Engineer: The target is a nuclear pore complex subunit from Flavobacteriales. Its site is a mostly helical surface bordered by loops, and the binder is a 92-residue minibinder.

Target sequence: MQKLFIQGSKITPEISGDPESGQIQIIGRSIPENATGFYKPLLDWINSYKKEPNSKTQLSFHLDYLNSISQKIIYDILEQMVEVNSKSELIVLWKYDEDDEEILDEGKVFKSRFDLDFQLVEVPDN

Starting binder: EEEEEDEEIKELLKFIFDILIKIEERMDSIGPDEDGKPEYEFMEKILEMLIEIVEEILKEEGSDTSYSKFILELIKRLYRRVRKRLRIIRAQ

In silico complex, binder last:
């Protein structure tokens, strides 16, 4: 299974997935003009990955903004990751910058909806 | 029978989500030079109605449903943003 990399932009996050390390990262800002098209490669990649996931998987989000359709797609991603959690260890990290109450609150919504090891991680400003 | 009702609820939630997306897109496109007050007031009323509808769906489902609650939280988040913007506009 191949590694996934999608380069970020001002309105789309950088996405990486490494099946050998079990690391999946989504970093940046999510206001895509075509959210379904942008995220399709990630959803297809996860659909393949979940069949034989790494023994330990870490899915991390570090977003400074996301719109409602991006939130729904993240919900869909997390639904797929429930299958990974049934087969191996999964940790979800929801990273938020210090004092970013909006991103923290969004993470709390996701944490409350899924029975996953979902950790809200404050990233301090220096 | 129950399957048909669940499909009707799923379609209603999809319709509500599409409305939410249109409101968010319009809100994001209102420029600083535009008088957005009537539009924000209209958005406020629509979002209040959507909250009431989804809260009623939650009462009727009678179980812990993640998706309906998730949609409600999305609507409430946008509602809070609209009300915050209205408070700023009204203070001017």
């Amino acid at each position: 299974m191949q590694k996934l990399f999608i380069q970020g932009s001002k309105i789309t996050p950088e996405i990486s997935g490494d099946p050998e390390s079990g690391q999946i990262q989504i970093i940046g800002r999510s206001i895509p003009e075509n959210a379904t098209g942008f995220y399709k490669p990630l959803l297809d990649w996860i659909n393949s990955y979940k069949k034989e996931p790494n023994s330990k998987t870490q899915l991390s989000f570090h977003l400074d903004y996301l719109n409602s359709i991006s939130q729904k797609i993240i919900y869909d991603i997390l639904e797929q990751m429930v299958e990974v959690n049934s087969k191996s260890e999964l940790i979800v990290l929801w990273k938020y910058d210090e004092d970013d109450e909006e991103i923290l609150d969004e993470g709390k919504v996701f944490k409350s909806r899924f029975d996953l090891d979902f950790q809200l991680v404050e990233v301090p400003d220096n | 029978e129950e399957e048909e009702e669940d499909e009707e609820i799923k379609e209603l939630l999809k319709f509500i989500f599409d409305i939410l997306i249109k409101i968010e897109e319009r809100m994001d496109s209102i420029g600083p030079d535009e008088d957005g007050k009537p539009e924000y007031e209209f958005m406020e009323k629509i979002l209040e109605m959507l909250i009431e509808i989804v809260e009623e769906i939650l009462k009727e489902e009678g179980s812990d449903t993640s998706y309906s609650k998730f949609i409600l939280e999305l609507i409430k988040r946008l509602y809070r943003r609209v009300r915050k913007r209205l408070r700023i506009i009204r203070a001017q």

How do the two meet?

Analyst: All structures and binding effects here come from a computer model's assessment of the interface, with nothing measured. On binder helix 1, Phe17 and Ile21 rest against target Ser68 and Ile69, while Glu24 hydrogen-bonds to that serine. On binder helix 3, Phe70 sits among target Gln71, Lys72, Tyr75, Val109, Phe110 and Arg113, and Arg77 forms salt bridges with target Glu102 and Glu106. Each design mutates the best binder so far, called the reference, and is compared with it.

Engineer: What does p.Phe17Leu/p.Ser66Asn/p.Arg77Leu/p.Arg81Gln do?

Analyst: Predicted binding is stronger, and this becomes the reference. Binder Asn66 keeps serine's hydrogen bond to the backbone of target Arg113 and adds bonds to that residue's side chain and to target Tyr75. Binder Leu77 trades the salt bridges for packing against target Asp105, Glu106 and Val109. Binder Gln81 meets target Glu102, Arg80 pairs with target Asp105, and Leu17 lacks phenylalanine's contact with target Ile69. The new bonds and packing may outweigh the losses, but no mutation can be credited alone.

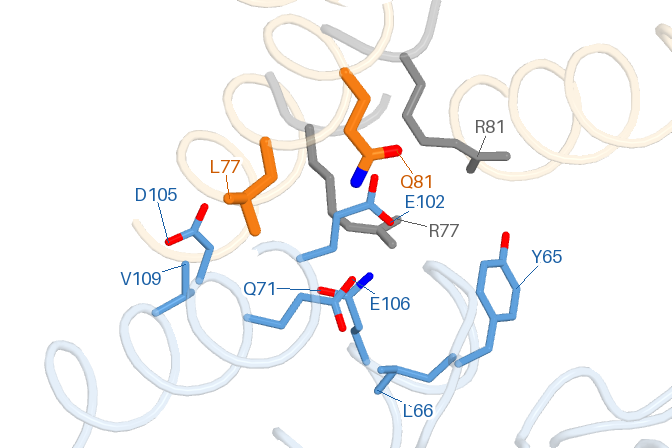
Binder p.Arg77Leu/p.Arg81Gln near target Glu102, Asp105, Glu106 and Val109, with old side chains gray, new ones orange and target residues blue. Each close-up shows one of several predicted models, with close polar atoms joined by dashes; the discussion ignores those that don't recur across predictions.

Engineer: And p.Glu24Asp/p.Leu74Met?

Analyst: The modelled interface improves, so both mutations carry forward. Binder Asp24 holds the same hydrogen bonds to target Ser68 with a shorter, less flexible side chain. Binder Met74 keeps leucine's contact with target Gln71 and also reaches Ser68. Either could give a closer fit around that serine.

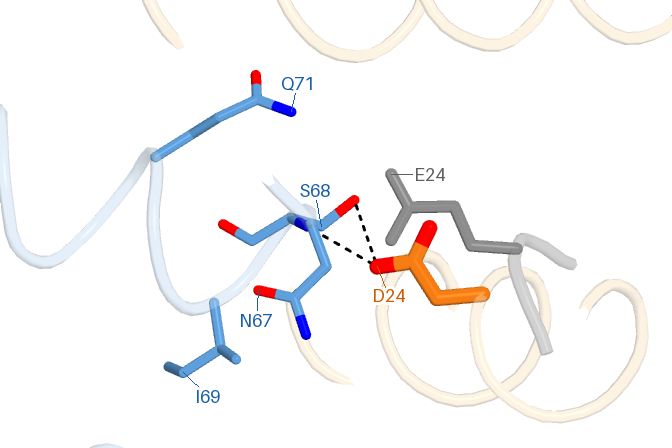
Binder p.Glu24Asp beside target Asn67, Ser68, Ile69 and Gln71.

Engineer: How does p.Glu73Ser/p.Leu78Phe fare?

Analyst: Predicted binding is far weaker, and no reliable binding arrangement emerges. In the reference, binder Glu73 lies against target Val109, and Leu78 only grazes target Ser68. Serine may be too short to keep that packing, or phenylalanine may crowd its neighbours.

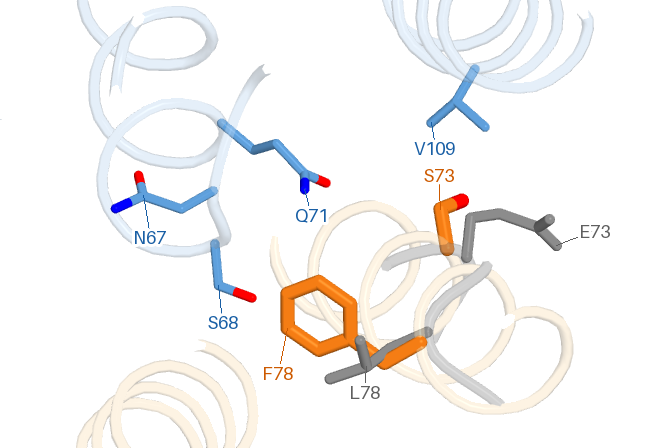
Binder p.Glu73Ser/p.Leu78Phe overlaid on the reference pose, near target Ser68, Gln71 and Val109.

Engineer: What about p.Asp24Val/p.Asp28Ile/p.Phe70Val/p.Glu73Val?

Analyst: This is predicted to weaken binding greatly, leaving the binder's placement uncertain. Valine cannot reproduce the side-chain hydrogen bonds from binder Asp24 to target Ser68, and probably underfills the space held by binder Phe70. Binder position 73 also changes beside target Val109, while Asp28 has no steady contact to lose.

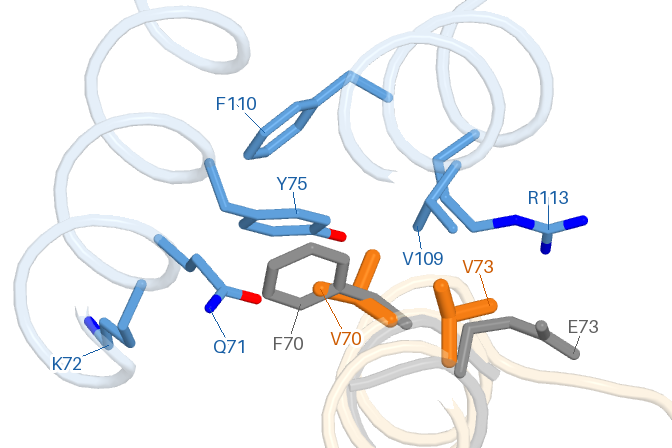
Binder p.Phe70Val/p.Glu73Val overlaid on the reference pose, near target Tyr75, Val109, Phe110 and Arg113.

Engineer: What happens with p.Leu20Val/p.Glu73Asn/p.Met74Ala/p.Leu77Tyr?

Analyst: The modelled interface deteriorates sharply, with no dependable pose to inspect. Alanine probably cannot span target Ser68 and Gln71 as binder Met74 does, and tyrosine may be too bulky where binder Leu77 meets target Glu106 and Val109. The other two mutations could contribute as well.

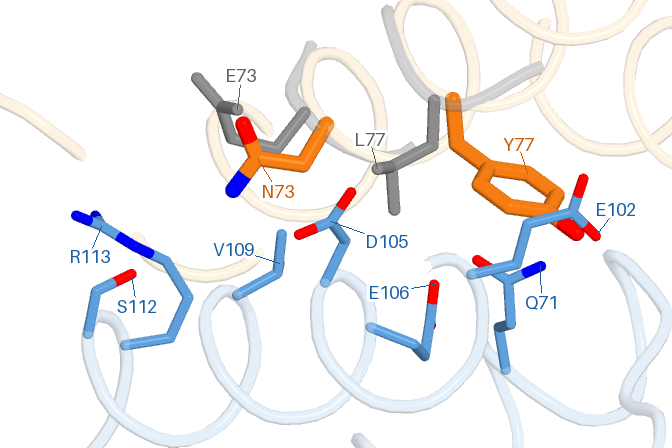
Binder p.Glu73Asn/p.Leu77Tyr overlaid on the reference pose, near target Asp105, Glu106, Val109 and Arg113.

Engineer: And p.Leu20Ile/p.Glu73Met?

Analyst: Predicted binding is weaker. Binder Ile20 skims target Ser68 as leucine does, and Met73 retains the contact with target Val109. Binder Ile21 even gains packing on target Ser68, and Asp28 a hydrogen bond to target Tyr65. The contacts do not explain the decline.

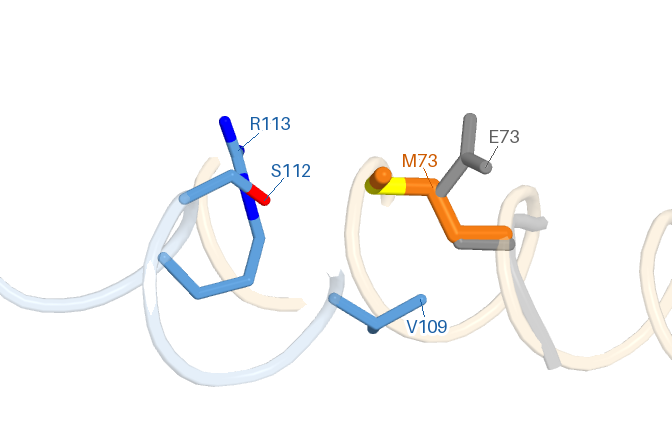
Binder p.Glu73Met beside target Val109, Ser112 and Arg113.

Engineer: What follows from p.Leu20Ala/p.Leu77Met?

Analyst: The pair is predicted to weaken binding substantially. Binder Ala20 loses leucine's faint touch on target Ser68, while Met77 still lies against target Glu106 and Val109. Elsewhere, binder Tyr67 loses its packing on target Lys72. These changes look small for such a drop, so Leu20 might also support the binder's own fold.

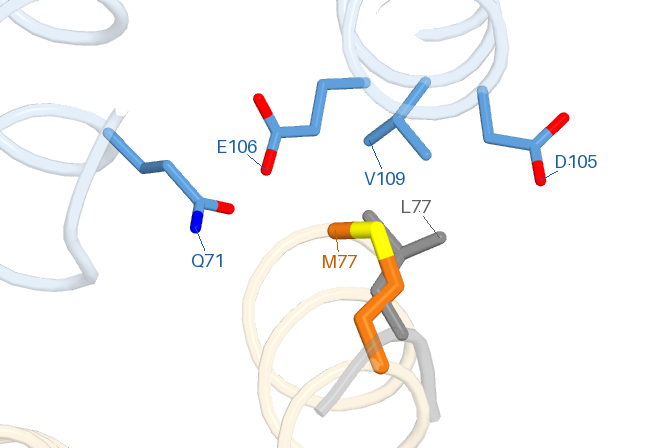
Binder p.Leu77Met beside target Gln71, Asp105, Glu106 and Val109.

Engineer: How about p.Leu20Ala/p.Lys84Arg?

Analyst: The modelled interface deteriorates. Binder Arg84 turns a marginal contact with target Glu102 into a salt bridge, but binder Asn66 loses its hydrogen bond to target Tyr75. Binder Ala20 still brushes target Ser68. Both designs containing Ala20 fall behind, which suggests leucine is preferable, though neither isolates it.

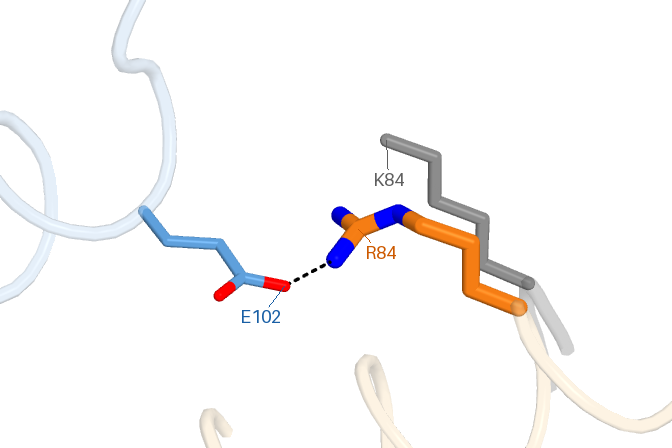
Binder p.Lys84Arg beside target Glu102.

Engineer: What does p.Glu73Lys/p.Leu77Met give?

Analyst: Much weaker predicted binding, and no trustworthy placement. Lysine reverses the charge at binder position 73, beside target Val109. Target Arg113 is nearby and already close to binder Lys69, so repulsion is plausible. Binder Met77 has now appeared in two large declines and may share the responsibility.

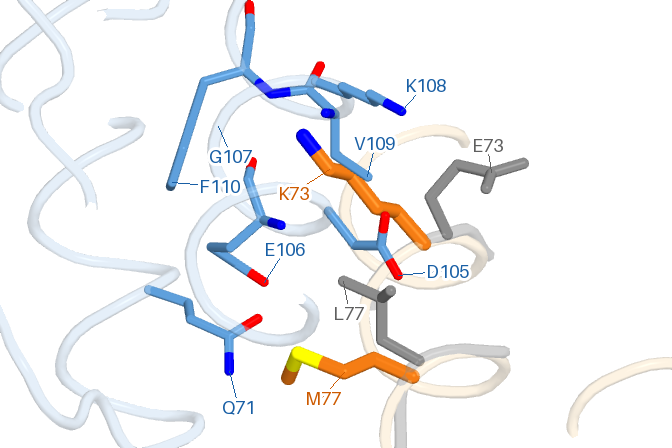
Binder p.Glu73Lys/p.Leu77Met overlaid on the reference pose, near target Asp105, Glu106, Lys108 and Val109.

Engineer: And p.Leu17Lys/p.Asp24Leu?

Analyst: Predicted binding is far weaker, and the binder sits differently. Binder position 17 leaves target Lys72 for a salt bridge with target Glu33. Binder Leu24 lies against target Arg29 and Tyr65, without aspartate's hydrogen bonds to Ser68. Losing those bonds while placing lysine near another lysine may disfavor the original arrangement.

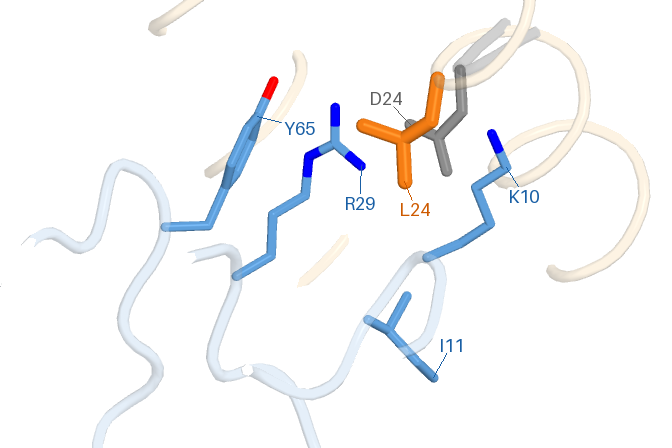
Binder p.Asp24Leu near target Arg29 and Tyr65, with the reference binder overlaid on the new pose.

Engineer: How does p.Ile21Asn/p.Asp28Leu fare?

Analyst: It is predicted to strengthen binding and becomes the reference. Binder Leu28 packs against the target loop residues Ile31 and Tyr65, where aspartate has no steady partner. Binder Asn21 only skims target Asn67, Ser68 and Ile69, giving up isoleucine's packing on Ile69, but binder Leu17 now reaches both Ser68 and Ile69. Covering the hydrophobic loop patch is a likely benefit, although the two mutations are not separated.

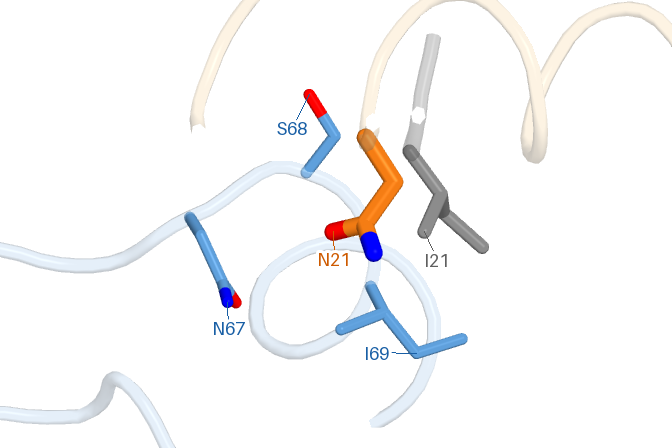
Binder p.Ile21Asn beside target Asn67, Ser68 and Ile69.

Engineer: What about p.Leu20Gln/p.Asn21Thr/p.Tyr67Val/p.Met74Asn?

Analyst: The modelled interface deteriorates severely, and the docking is uncertain. The binder loses the Tyr67 ring that rests on target Lys72 and Tyr75, while polar amides replace its Leu20 and Met74 near target Ser68. Removing so much nonpolar surface could disturb both the interface and the packing between binder helices.

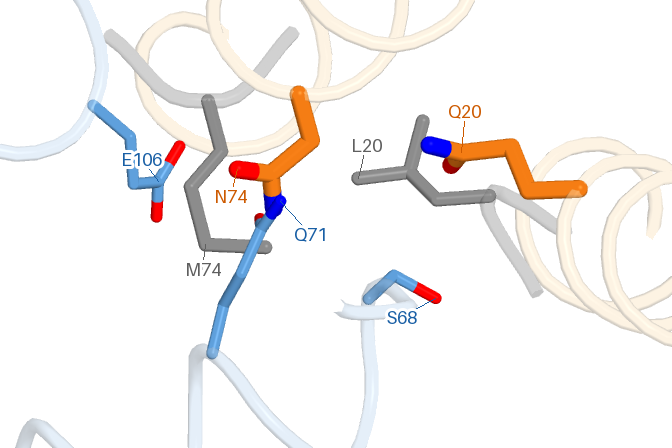
Binder p.Leu20Gln/p.Met74Asn near target Ser68, Gln71 and Glu106.

Engineer: What happens with p.Asp35Glu/p.Arg80Lys?

Analyst: Predicted binding is about the same, so the reference stays. Binder Lys80 preserves arginine's salt bridge with target Asp105, suggesting that either positive side chain serves. Binder position 35 lies in a loop and has no steady target contact with either acid.

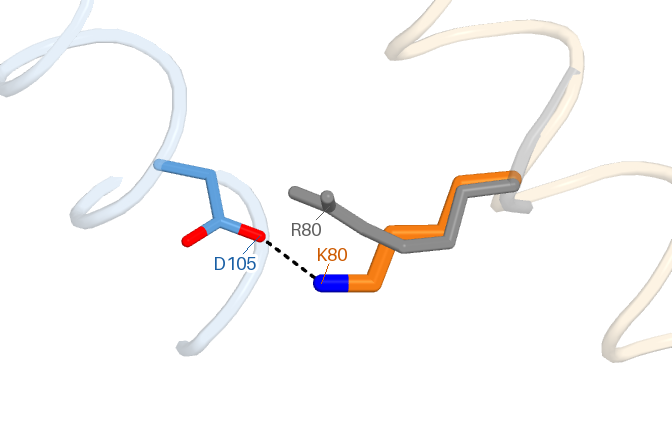
Binder p.Arg80Lys beside target Asp105.

Engineer: And p.Asn21Met/p.Asp24Gln/p.Leu28Tyr/p.Glu73Trp?

Analyst: These are predicted to weaken binding markedly, with no reliable complex. In the current reference, binder Glu73 touches target Val109 and forms a salt bridge with target Arg113, which tryptophan cannot make. The three larger side chains on binder helix 1 may also upset the fit around target Ser68, Ile31 and Tyr65.

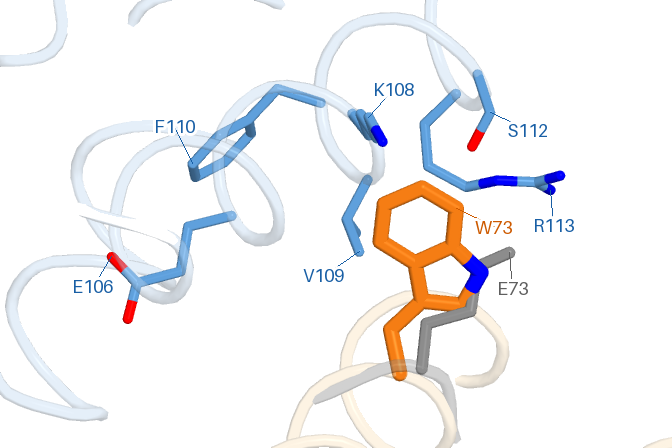
Binder p.Glu73Trp overlaid on the reference pose, near target Val109, Ser112 and Arg113.

Engineer: What does p.Glu5Leu/p.Thr65Ser do?

Analyst: The modelled interface is essentially unchanged, and neither mutation is kept. Binder position 5 in helix 1 and position 65 in a loop make no steady target contact before or after, which probably explains their tolerance.

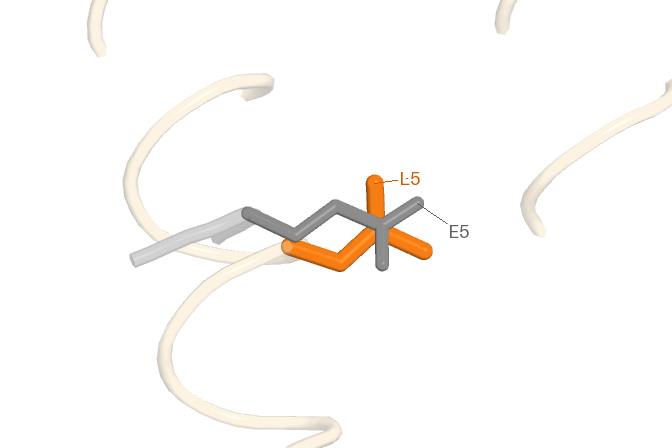
Binder p.Glu5Leu, with no target residue close enough to draw.

Engineer: How about p.Tyr67Met/p.Phe70Leu?

Analyst: Predicted binding is much weaker. Binder Leu70 retains only target Tyr75 from phenylalanine's broad set of partners. Binder Met67 still meets target Lys72 and Tyr75, but its backbone hydrogen bond to Tyr75 is gone. Neighbouring binder Asn66 also loses its bonds to target Tyr75 and the Arg113 backbone. The aromatic rings may seat this whole stretch of helix.

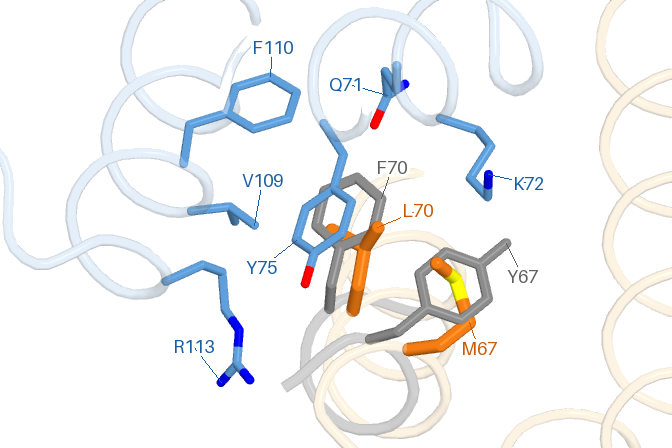
Binder p.Tyr67Met/p.Phe70Leu among target Lys72, Tyr75, Val109, Phe110 and Arg113.

Engineer: What follows from p.Asn66Leu/p.Arg80Gln?

Analyst: The modelled interface deteriorates greatly. Binder Leu66 cannot supply asparagine's hydrogen bonds and hardly reaches target Tyr75 and Arg113. Neutral binder Gln80 loses the salt bridge to target Asp105, and binder Phe70 slips off target Lys72. Polar links at two separate points on helix 3 go together, so their shares are unknown.

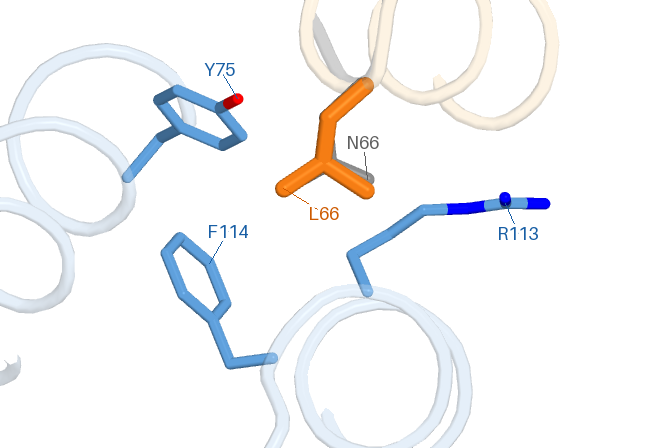
Binder p.Asn66Leu beside target Tyr75, Arg113 and Phe114.

Engineer: And p.Leu17Met/p.Leu20Arg/p.Asn66Asp/p.Glu73Trp?

Analyst: Predicted binding is far weaker, and the binder cannot be placed with confidence. Aspartate removes the side-chain hydrogen-bond donor of binder Asn66, and tryptophan removes the charge that pairs with target Arg113. Arginine also adds charge at the previously nonpolar binder position 20. Any of these could matter, as could the change at binder position 17.

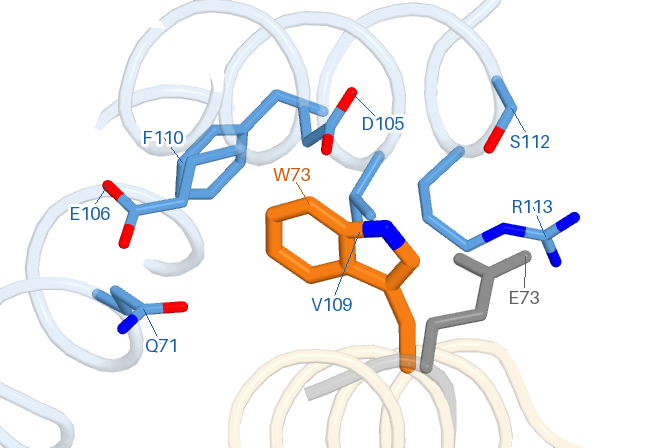
Binder p.Glu73Trp overlaid on the reference pose, near target Glu106, Val109, Phe110 and Arg113.

Engineer: Which design is best overall?

Analyst: The one carrying p.Phe17Leu/p.Ile21Asn/p.Glu24Asp/p.Asp28Leu/p.Ser66Asn/p.Leu74Met/p.Arg77Leu/p.Arg81Gln. Its predicted binding is far stronger than the starting binder's, and its interface is modelled with confidence.

Final binder: EEEEEDEEIKELLKFILDILNKIDERMLSIGPDEDGKPEYEFMEKILEMLIEIVEEILKEEGSDTNYSKFILEMIKLLYRQVRKRLRIIRAQ

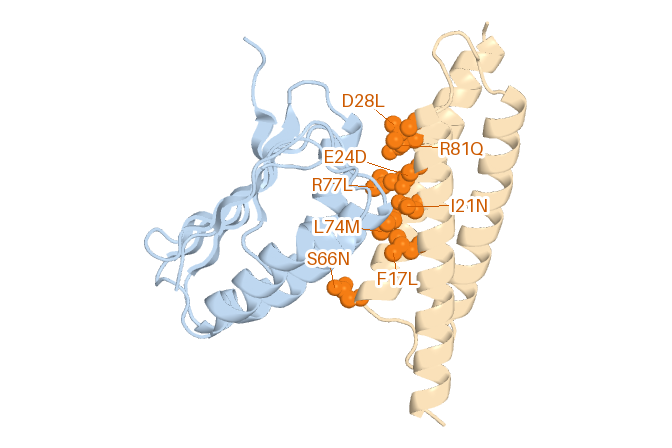
The final complex, with the target pale blue, the binder pale orange and side chains that differ from the start as orange spheres.

Engineer: What does this target want from a binder?

Analyst: The predictions favor an aromatic and nonpolar centre with polar links around it. On binder helix 3, Phe70 bridges the target surfaces around Tyr75 and Val109, supported by binder Tyr67, Met74 and Leu77. Around them, the favored binder residues are Asn66 for hydrogen bonds to target Tyr75 and Arg113, Glu73 opposite target Arg113, and arginine or lysine at position 80 opposite target Asp105. On binder helix 1, they are Asp24 to hydrogen-bond with target Ser68, Leu17 against target Ile69 and Lys72, and Leu28 over target Ile31 and Tyr65.

The predictions disfavor designs that shrink the binder's aromatic residues, put hydrophobic side chains at its positions 24 or 66, or replace its Glu73 or Leu20, even though that leucine scarcely meets the target. Because the mutations come in groups, each preference for a single position remains an inference.